# Design review: a minibinder against a Bacteroidota DUF4174 domain-containing protein

The surface covered on the target, a DUF4174 domain-containing protein from Bacteroidota, was formed by helices and their neighboring loops. It combined a patch of leucine and proline side chains with polar and charged residues, many of them acidic. The 63-residue binder met it mainly through its second helix.

Target sequence: MTFHNGLGQNLQSHKWNSRVILLFSDEFDSEKLQLQRTEIFSDPDGLKDRKLIVYTVLRSGYSKEPFKGEWIKSNQFASLKKSKEDFEVVLIGLDGMVKFRNDSLVPIQRIFDIIDGMPMRRLELKQKN

Starting binder sequence: MKFKSEEEFRKRLGRSLKRLATLIKKLEEAEKKGKKDAIKFLLELIEFYIKRIIKIIKDYEKQ

The predicted pose of the binder on its target:
């Protein structure tokens, strides 16, 4: 059964554990969405190293990537979309805050560069104590 | 960008080159199907990875 944290419950479960990429699209078969999904998974080791979790979010529900044919019928992430366009990429940091938005296709290395410039990421890479 | 080793440089460069090659193949496919939006986005990605390859090389030379 789900917790009762209201809006942002799934984001709360990721806080301080994972970074999140949300891929908003009006249609699953949108070519823009499919190109973005392929681009994100072109460097799976880079995703893992940065503890990135990826969700594809449609109007009717969402699915965790990699897509396995199953949709969760929920509007859980819907309020986080702000672009009027039929597509938006959102990056959520470890602190649960939005760090980046774009309503056009985003190279995965741009997302990695953003994460790698964050103080928490730099500290983790630099020090071990 | 700073690299910890020559091996890290070669791996980063190699990954970018491999991704670029894949994008060029996808561009050919999109052109055959006449998918104008896909063509536009693939060209933007190709440009990004070209610029990134140049930056990787220049950053390595300067460290």
């Amino acid at each position: 059964m789900t917790f009762h944290n209201g809006l942002g419950q799934n984001l709360q479960s990721h806080k301080w554990n994972s970074r999140v990429i949300l891929l908003f699209s009006d249609e699953f078969d949108s070519e823009k969405l499919q190109l973005q999904r392929t681009e994100i998974f072109s460097d799976p080791d880079g995703l893992k190293d940065r503890k990135l979790i990826v969700y594809t979010v449609l109007r009717s529900g969402y699915s965790k990537e990699p897509f396995k044919g199953e949709w969760i019928k929920s509007n859980q992430f819907a309020s986080l979309k702000k672009s009027k366009e039929d597509f938006e990429v959102v990056l959520i940091g470890l602190d649960g805050m939005v760090k980046f938005r774009n309503d056009s296709l985003v190279p995965i290395q741009r997302i990695f560069d953003i994460i790698d410039g964050m103080p928490m990421r730099r500290l983790e890479l630099k020090q071990k104590n | 960008m700073k690299f910890k080793s020559e091996e890290e440089f070669r791996k980063r460069l190699g990954r970018s080159l491999k991704r670029l090659a894949t994008l060029i193949k996808k561009l050919e496919e999109a052109e055959k199907k006449g998918k104008k939006d896909a063509i536009k986005f693939l060209l933007e990605l190709i440009e990004f990875y070209i610029k990134r390859i140049i930056k990787i090389i220049k950053d390595y030379e300067k460290q």

All structures and outcomes here came from computation, not experimental measurement. A script chose the swaps, making each mutant from the running best binder.

## 1. Phe48His

Binder Phe48 lay against target Pro107, Gln109 and Arg110. In this binder, Phe48His greatly reduced predicted binding. No reliable pose emerged, but the smaller, more polar ring probably covered that surface poorly.

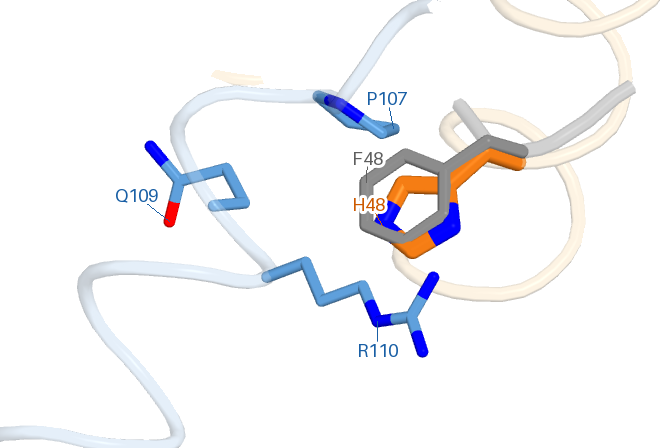
Phe48His beside target Pro107, Gln109 and Arg110, with the old side chain gray, the new one orange and target residues blue. Throughout, dashed lines are the polar contacts of just the one model drawn; some don't hold up in repeat predictions, and the text doesn't count them.

## 2. Asp37Thr

Binder Asp37, in the second helix, had no steady target contact. The Asp37Thr mutant showed essentially unchanged predicted binding and was not kept. Threonine only grazed target Glu31, apparently too lightly to matter.

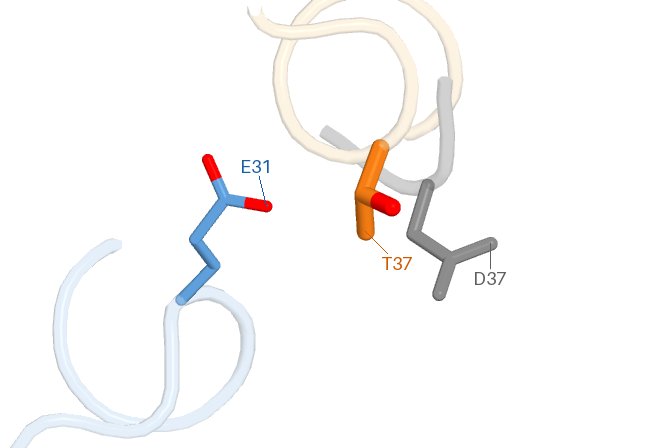
Asp37Thr beside target Glu31.

## 3. Leu45Met and Tyr49Phe

Binder Leu45 rested on target Glu39, Leu105 and Pro107, while binder Tyr49 touched target Gln109 and hydrogen-bonded to Glu39. With Leu45Met and Tyr49Phe, modelled binding weakened. The pose was uncertain, and either the missing hydroxyl or the more flexible methionine could have been responsible.

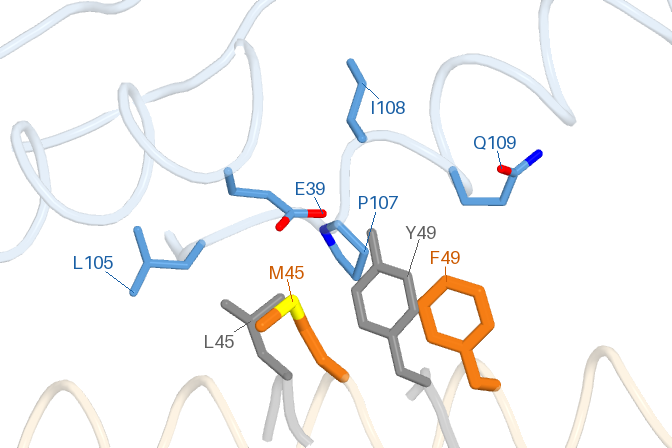
Leu45Met and Tyr49Phe among target Glu39, Leu105, Pro107 and Gln109.

## 4. Lys35His and Leu45Trp

Lys35, in the binder's loop, formed a salt bridge with target Glu31, and binder Leu45 met the leucine-proline patch. As I read the prediction, Lys35His with Leu45Trp was a loss for binding. Without a dependable pose, lost charge and added bulk both remained plausible causes.

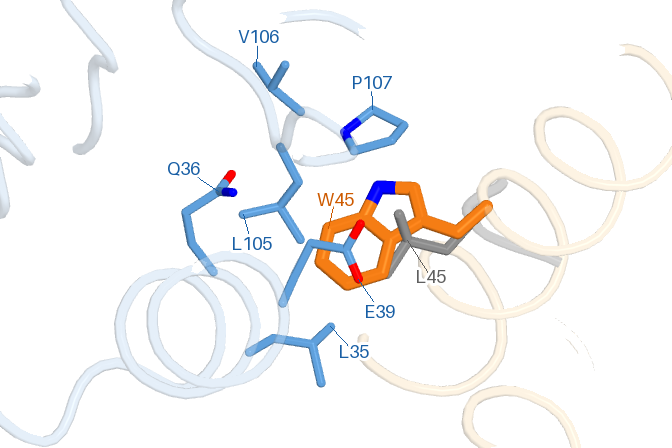
Leu45Trp among target Leu35, Glu39, Leu105 and Pro107.

## 5. Leu45His

This swap changed only binder Leu45, which touched target Glu39, Leu105 and Pro107. The computed effect of Leu45His on binding was detrimental. The mutant could not be placed reliably, but a polar ring likely suited the hydrophobic patch less than leucine did.

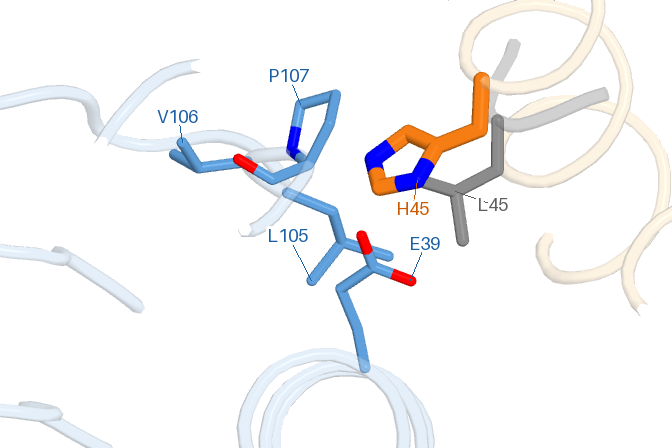
Leu45His near target Glu39, Leu105, Val106 and Pro107.

## 6. Tyr49Arg and Lys58Glu

Binder Tyr49 contacted target Glu39 and Gln109, whereas binder Lys58 had no consistent target partner. The mutant carrying Tyr49Arg and Lys58Glu lost much of its predicted affinity. Its placement was unresolved. Losing tyrosine's packing and hydrogen bond seemed the likelier cause, though the charge reversal could not be excluded.

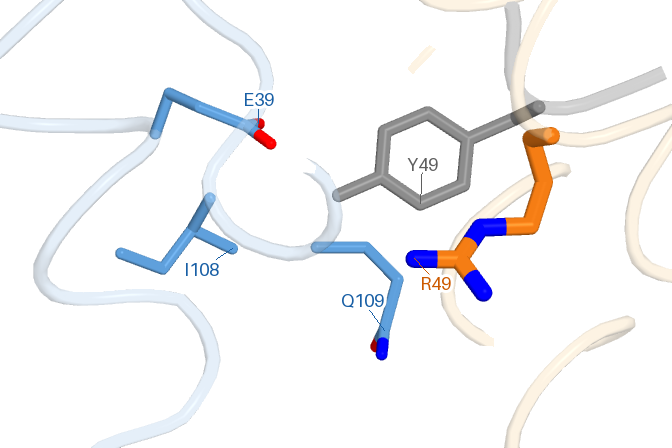
Tyr49Arg beside target Glu39, Ile108 and Gln109.

## 7. Lys35Trp

Binder Lys35 paired its positive charge with target Glu31. In this binder, Lys35Trp reduced expected binding. No trustworthy pose resulted, but a neutral indole cannot form that salt bridge, which may explain the loss.

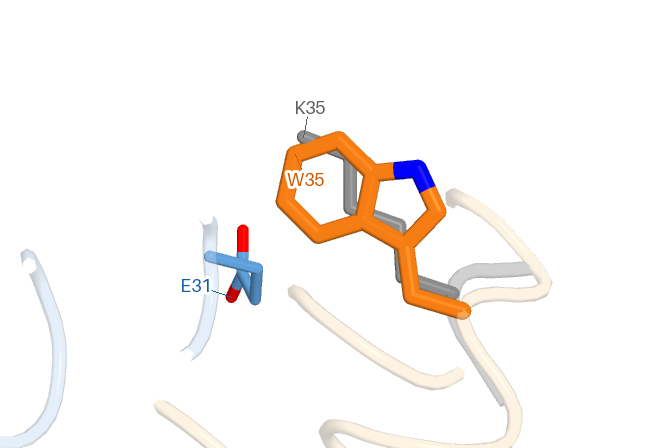
Lys35Trp next to target Glu31.

## 8. Ala38His

Binder Ala38, early in the second helix, sat against target Glu31. The Ala38His mutant showed poorer modelled binding. Its contacts were uncertain, though the ring may have been too large for so close an approach.

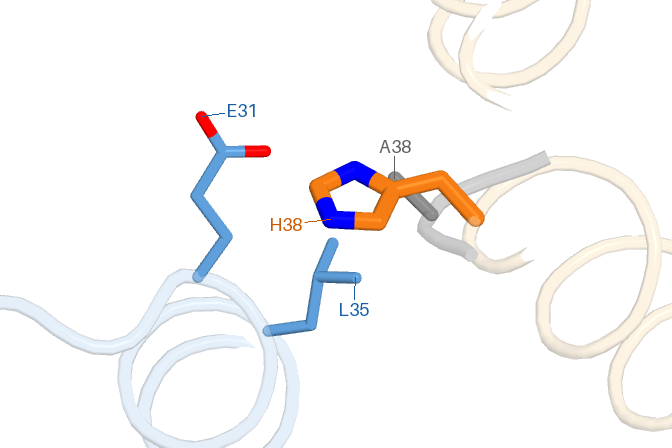
Ala38His near target Glu31 and Leu35.

## 9. Ala38Ser

The side chain of binder Ala38 offered target Glu31 only a methyl group. With Ala38Ser, predicted binding improved, and this mutant became the running best. Serine hydrogen-bonded to Glu31, probably helping by giving the glutamate a polar partner with little extra bulk.

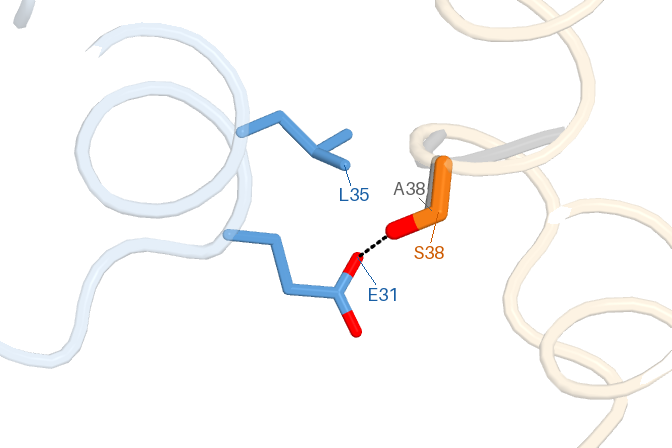
Ala38Ser near target Glu31 and Leu35.

## 10. Leu42Phe and Leu45Lys

Binder Leu42 leaned on target Leu35, and binder Leu45 on target Glu39, Leu105 and Pro107. The way I saw it, Leu42Phe with Leu45Lys was a large predicted loss for binding. No clear pose showed whether the bulkier ring, a charge on the hydrophobic patch or both were responsible.

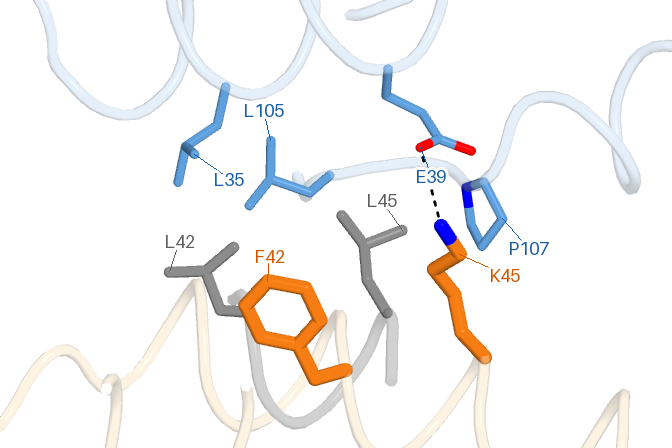
Leu42Phe and Leu45Lys among target Leu35, Glu39, Leu105 and Pro107.

## 11. Phe48Trp

Binder Phe48 spanned target Pro107, Gln109 and Arg110. The modelled effect of Phe48Trp on binding was favorable, and it joined Ala38Ser in the running best. Tryptophan kept the same partners, and binder Tyr49 now also reached target Pro107. The broader ring likely covered the proline and neighboring side chains more fully.

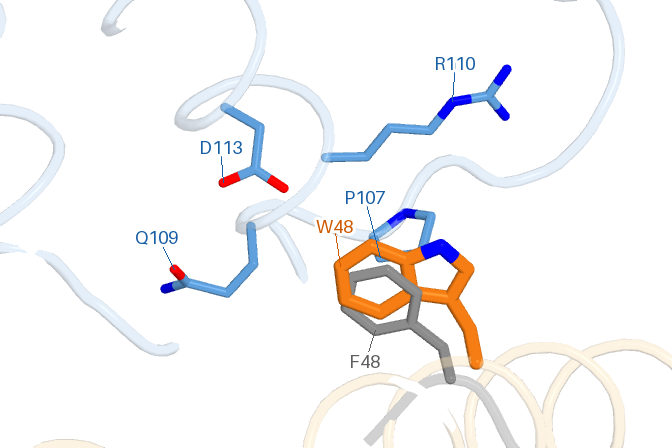
Phe48Trp beside target Pro107, Gln109, Arg110 and Asp113.

## 12. Leu45Glu

In the running best, binder Leu45 touched target Glu39 and Pro107. The Leu45Glu mutant lost a great deal of computed affinity. Glutamate reached both residues and target Leu105, but brought negative charge close to Glu39, suggesting repulsion. Binder Phe41 also lost contact with target Leu105, and binder Tyr49 no longer packed against target Glu39.

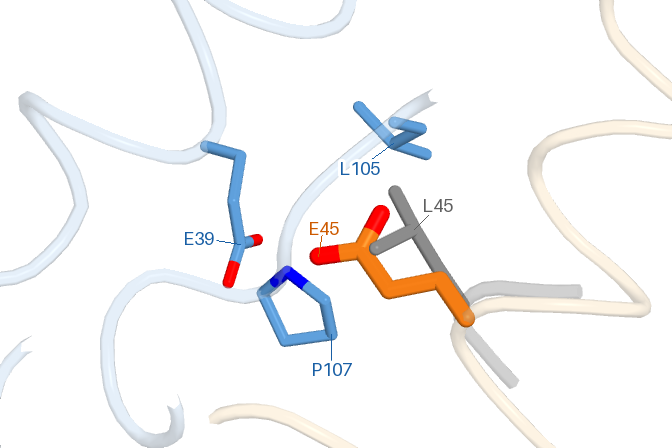
Leu45Glu among target Glu39, Leu105 and Pro107.

## 13. Phe41Tyr and Arg52Phe

Binder Phe41 touched target Lys32, Leu35 and Leu105, while binder Arg52 hydrogen-bonded to target Gln109 and salt-bridged Asp113. In this binder, Phe41Tyr with Arg52Phe did not appreciably alter predicted binding, and neither was kept. Tyrosine exchanged target Leu105 for Glu31, and phenylalanine lay against Gln109 without either polar bond. Those bonds may have mattered little, or the swaps may have offset each other.

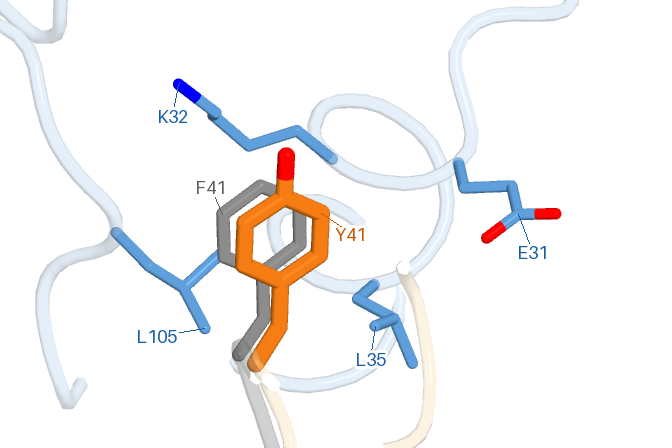
Phe41Tyr among target Glu31, Lys32, Leu35 and Leu105.

## 14. Leu45Lys

Binder Leu45 bordered target Pro107 and the acidic Glu39. The Leu45Lys mutant showed far poorer computed binding. No dependable pose emerged, but the cost of burying a charge probably outweighed any attraction to Glu39.

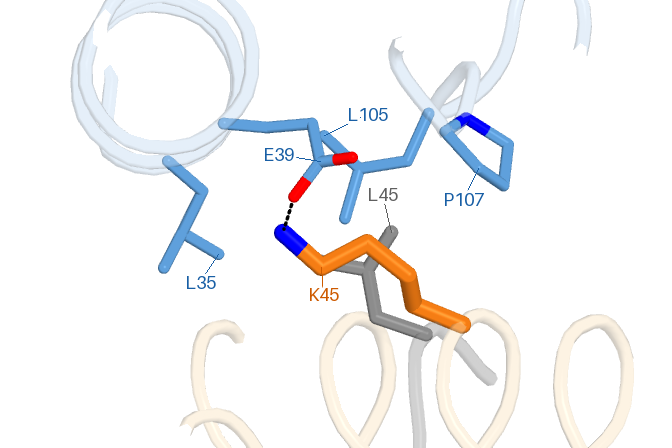
Leu45Lys among target Leu35, Glu39, Leu105 and Pro107.

## 15. Leu45His

Histidine again replaced binder Leu45 at target Glu39 and Pro107, now in a binder carrying Ser38 and Trp48. With Leu45His, predicted binding weakened sharply. The pose was unresolved, but the result again suggested that this site disfavored polar side chains.

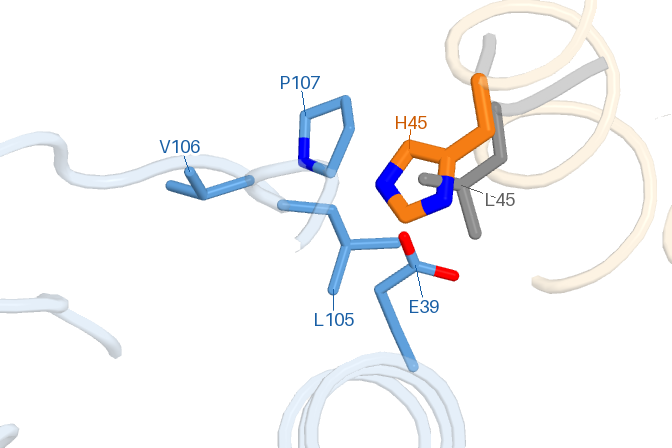
Leu45His beside target Glu39, Leu105, Val106 and Pro107.

## 16. Trp48Asn

Binder Trp48 covered target Pro107, Gln109 and Arg110. To my eye, Trp48Asn was a loss for modelled binding. Asparagine retained Pro107 and hydrogen-bonded to the backbone of target Leu105. The binder's first helix gained polar bonds to target Gln109 and Asp113, but binder Arg19 and Phe41 lost packing against target Glu39 and Leu35, respectively. The new bonds apparently could not replace broad aromatic contact.

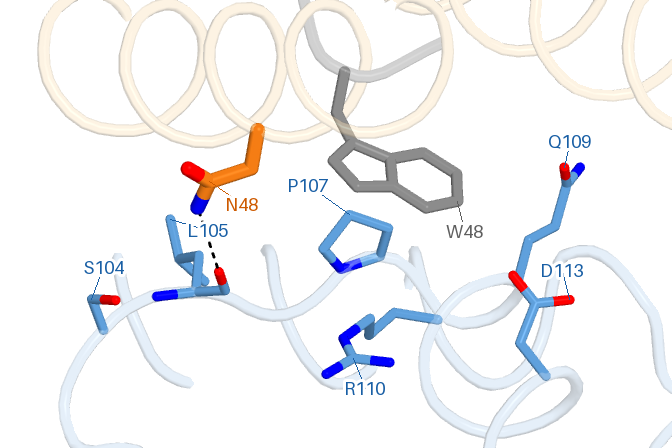
Trp48Asn near target Leu105, Pro107, Gln109 and Arg110.

## 17. Arg12Lys and Asp37Thr

Arg12, in the binder's first helix, had no steady contact, while binder Asp37 now sat near the like-charged target Glu31. The predicted effect of Arg12Lys with Asp37Thr on binding was favorable, and both entered the running best.

Binder Lys12 only brushed target Asp116. Binder Thr37 packed against and hydrogen-bonded to target Glu31, although a backbone hydrogen bond between binder Ser38 and that glutamate disappeared. Relief of repulsion was plausible, but Asp37Thr alone had been neutral in the starting binder, so neither swap could take sole credit.

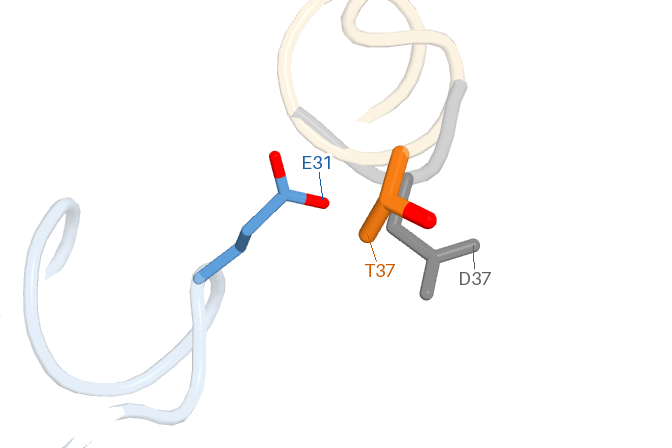
Asp37Thr next to target Glu31.

## 18. Arg19Val and Phe41Leu

Binder Arg19 salt-bridged target Glu39 and hydrogen-bonded to target Ser42, while binder Phe41 rested on target Lys32 and Leu35. The mutant with Arg19Val and Phe41Leu lost predicted affinity. Valine touched only Ser42, leucine added target Leu105, and binder Lys26 reached target Thr38. Losing arginine's polar bonds was a likely cause, though the swaps were not tested separately.

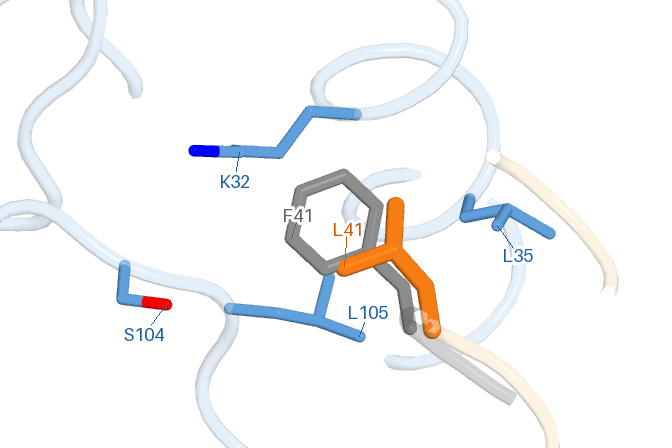
Phe41Leu among target Lys32, Leu35, Ser104 and Leu105.

## 19. Trp48Gln

Binder Trp48 lay across target Pro107, Gln109 and Arg110. In this binder, Trp48Gln reduced computed binding. Like asparagine, glutamine kept Pro107 and bonded to the backbone of target Leu105. Binder Lys12, Ser38 and Phe41 gained contacts, while binder Arg19 and Arg52 lost hydrogen bonds. Reduced nonpolar coverage again seemed the likely reason.

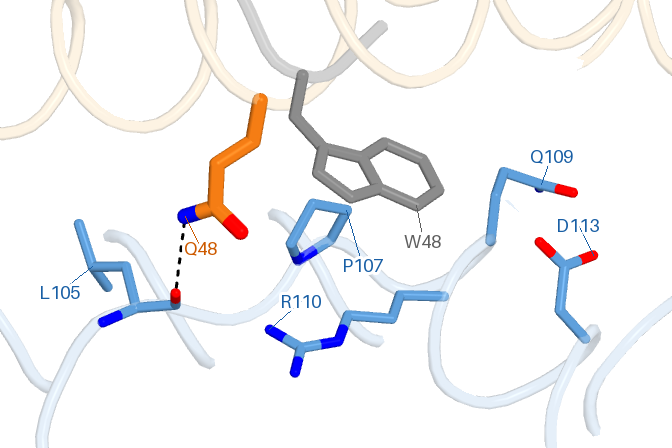
Trp48Gln near target Leu105, Pro107, Gln109 and Arg110.

## The overall best

Mutant 17 was the overall best, carrying Arg12Lys, Asp37Thr, Ala38Ser and Phe48Trp. Its predicted binding was far better than the starting binder's, and its interface was modelled with confidence.

Final binder sequence: MKFKSEEEFRKKLGRSLKRLATLIKKLEEAEKKGKKTSIKFLLELIEWYIKRIIKIIKDYEKQ

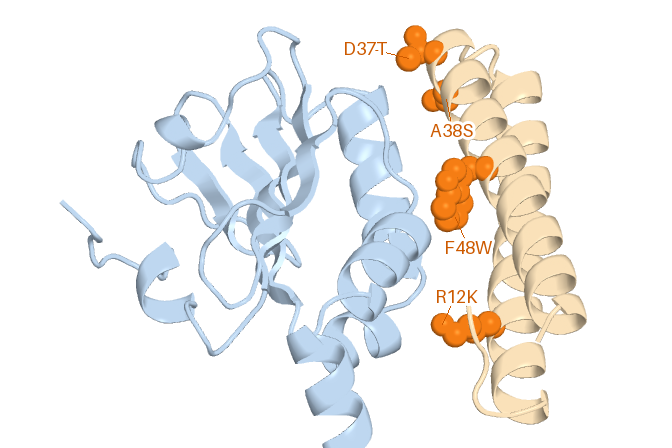
The final complex, with the target pale blue, the binder pale orange and side chains that differ from the start as orange spheres.

## What the target wanted

The predictions favored a hydrophobic center on the binder's second helix: leucine at position 45, against target Glu39, Leu105 and Pro107, and a large aromatic at 48, preferably tryptophan, over target Pro107, Gln109 and Arg110. Binder Phe41, Leu42 and Tyr49 extended this packing, though they were changed only in paired swaps.

Around target Glu31, the predictions favored keeping binder Lys35 and placing a small hydrogen-bond donor at 38. Binder Thr37 helped only in combination. Binder Arg15, Arg19 and Arg52 paired with target Asp43, Glu39 and Asp113, respectively, but their individual worth was not established.

The changes to avoid in the binder, by these predictions, were charged or polar residues at 45, smaller polar residues at 48 even when they added hydrogen bonds, and bulky rings at 35 or 38.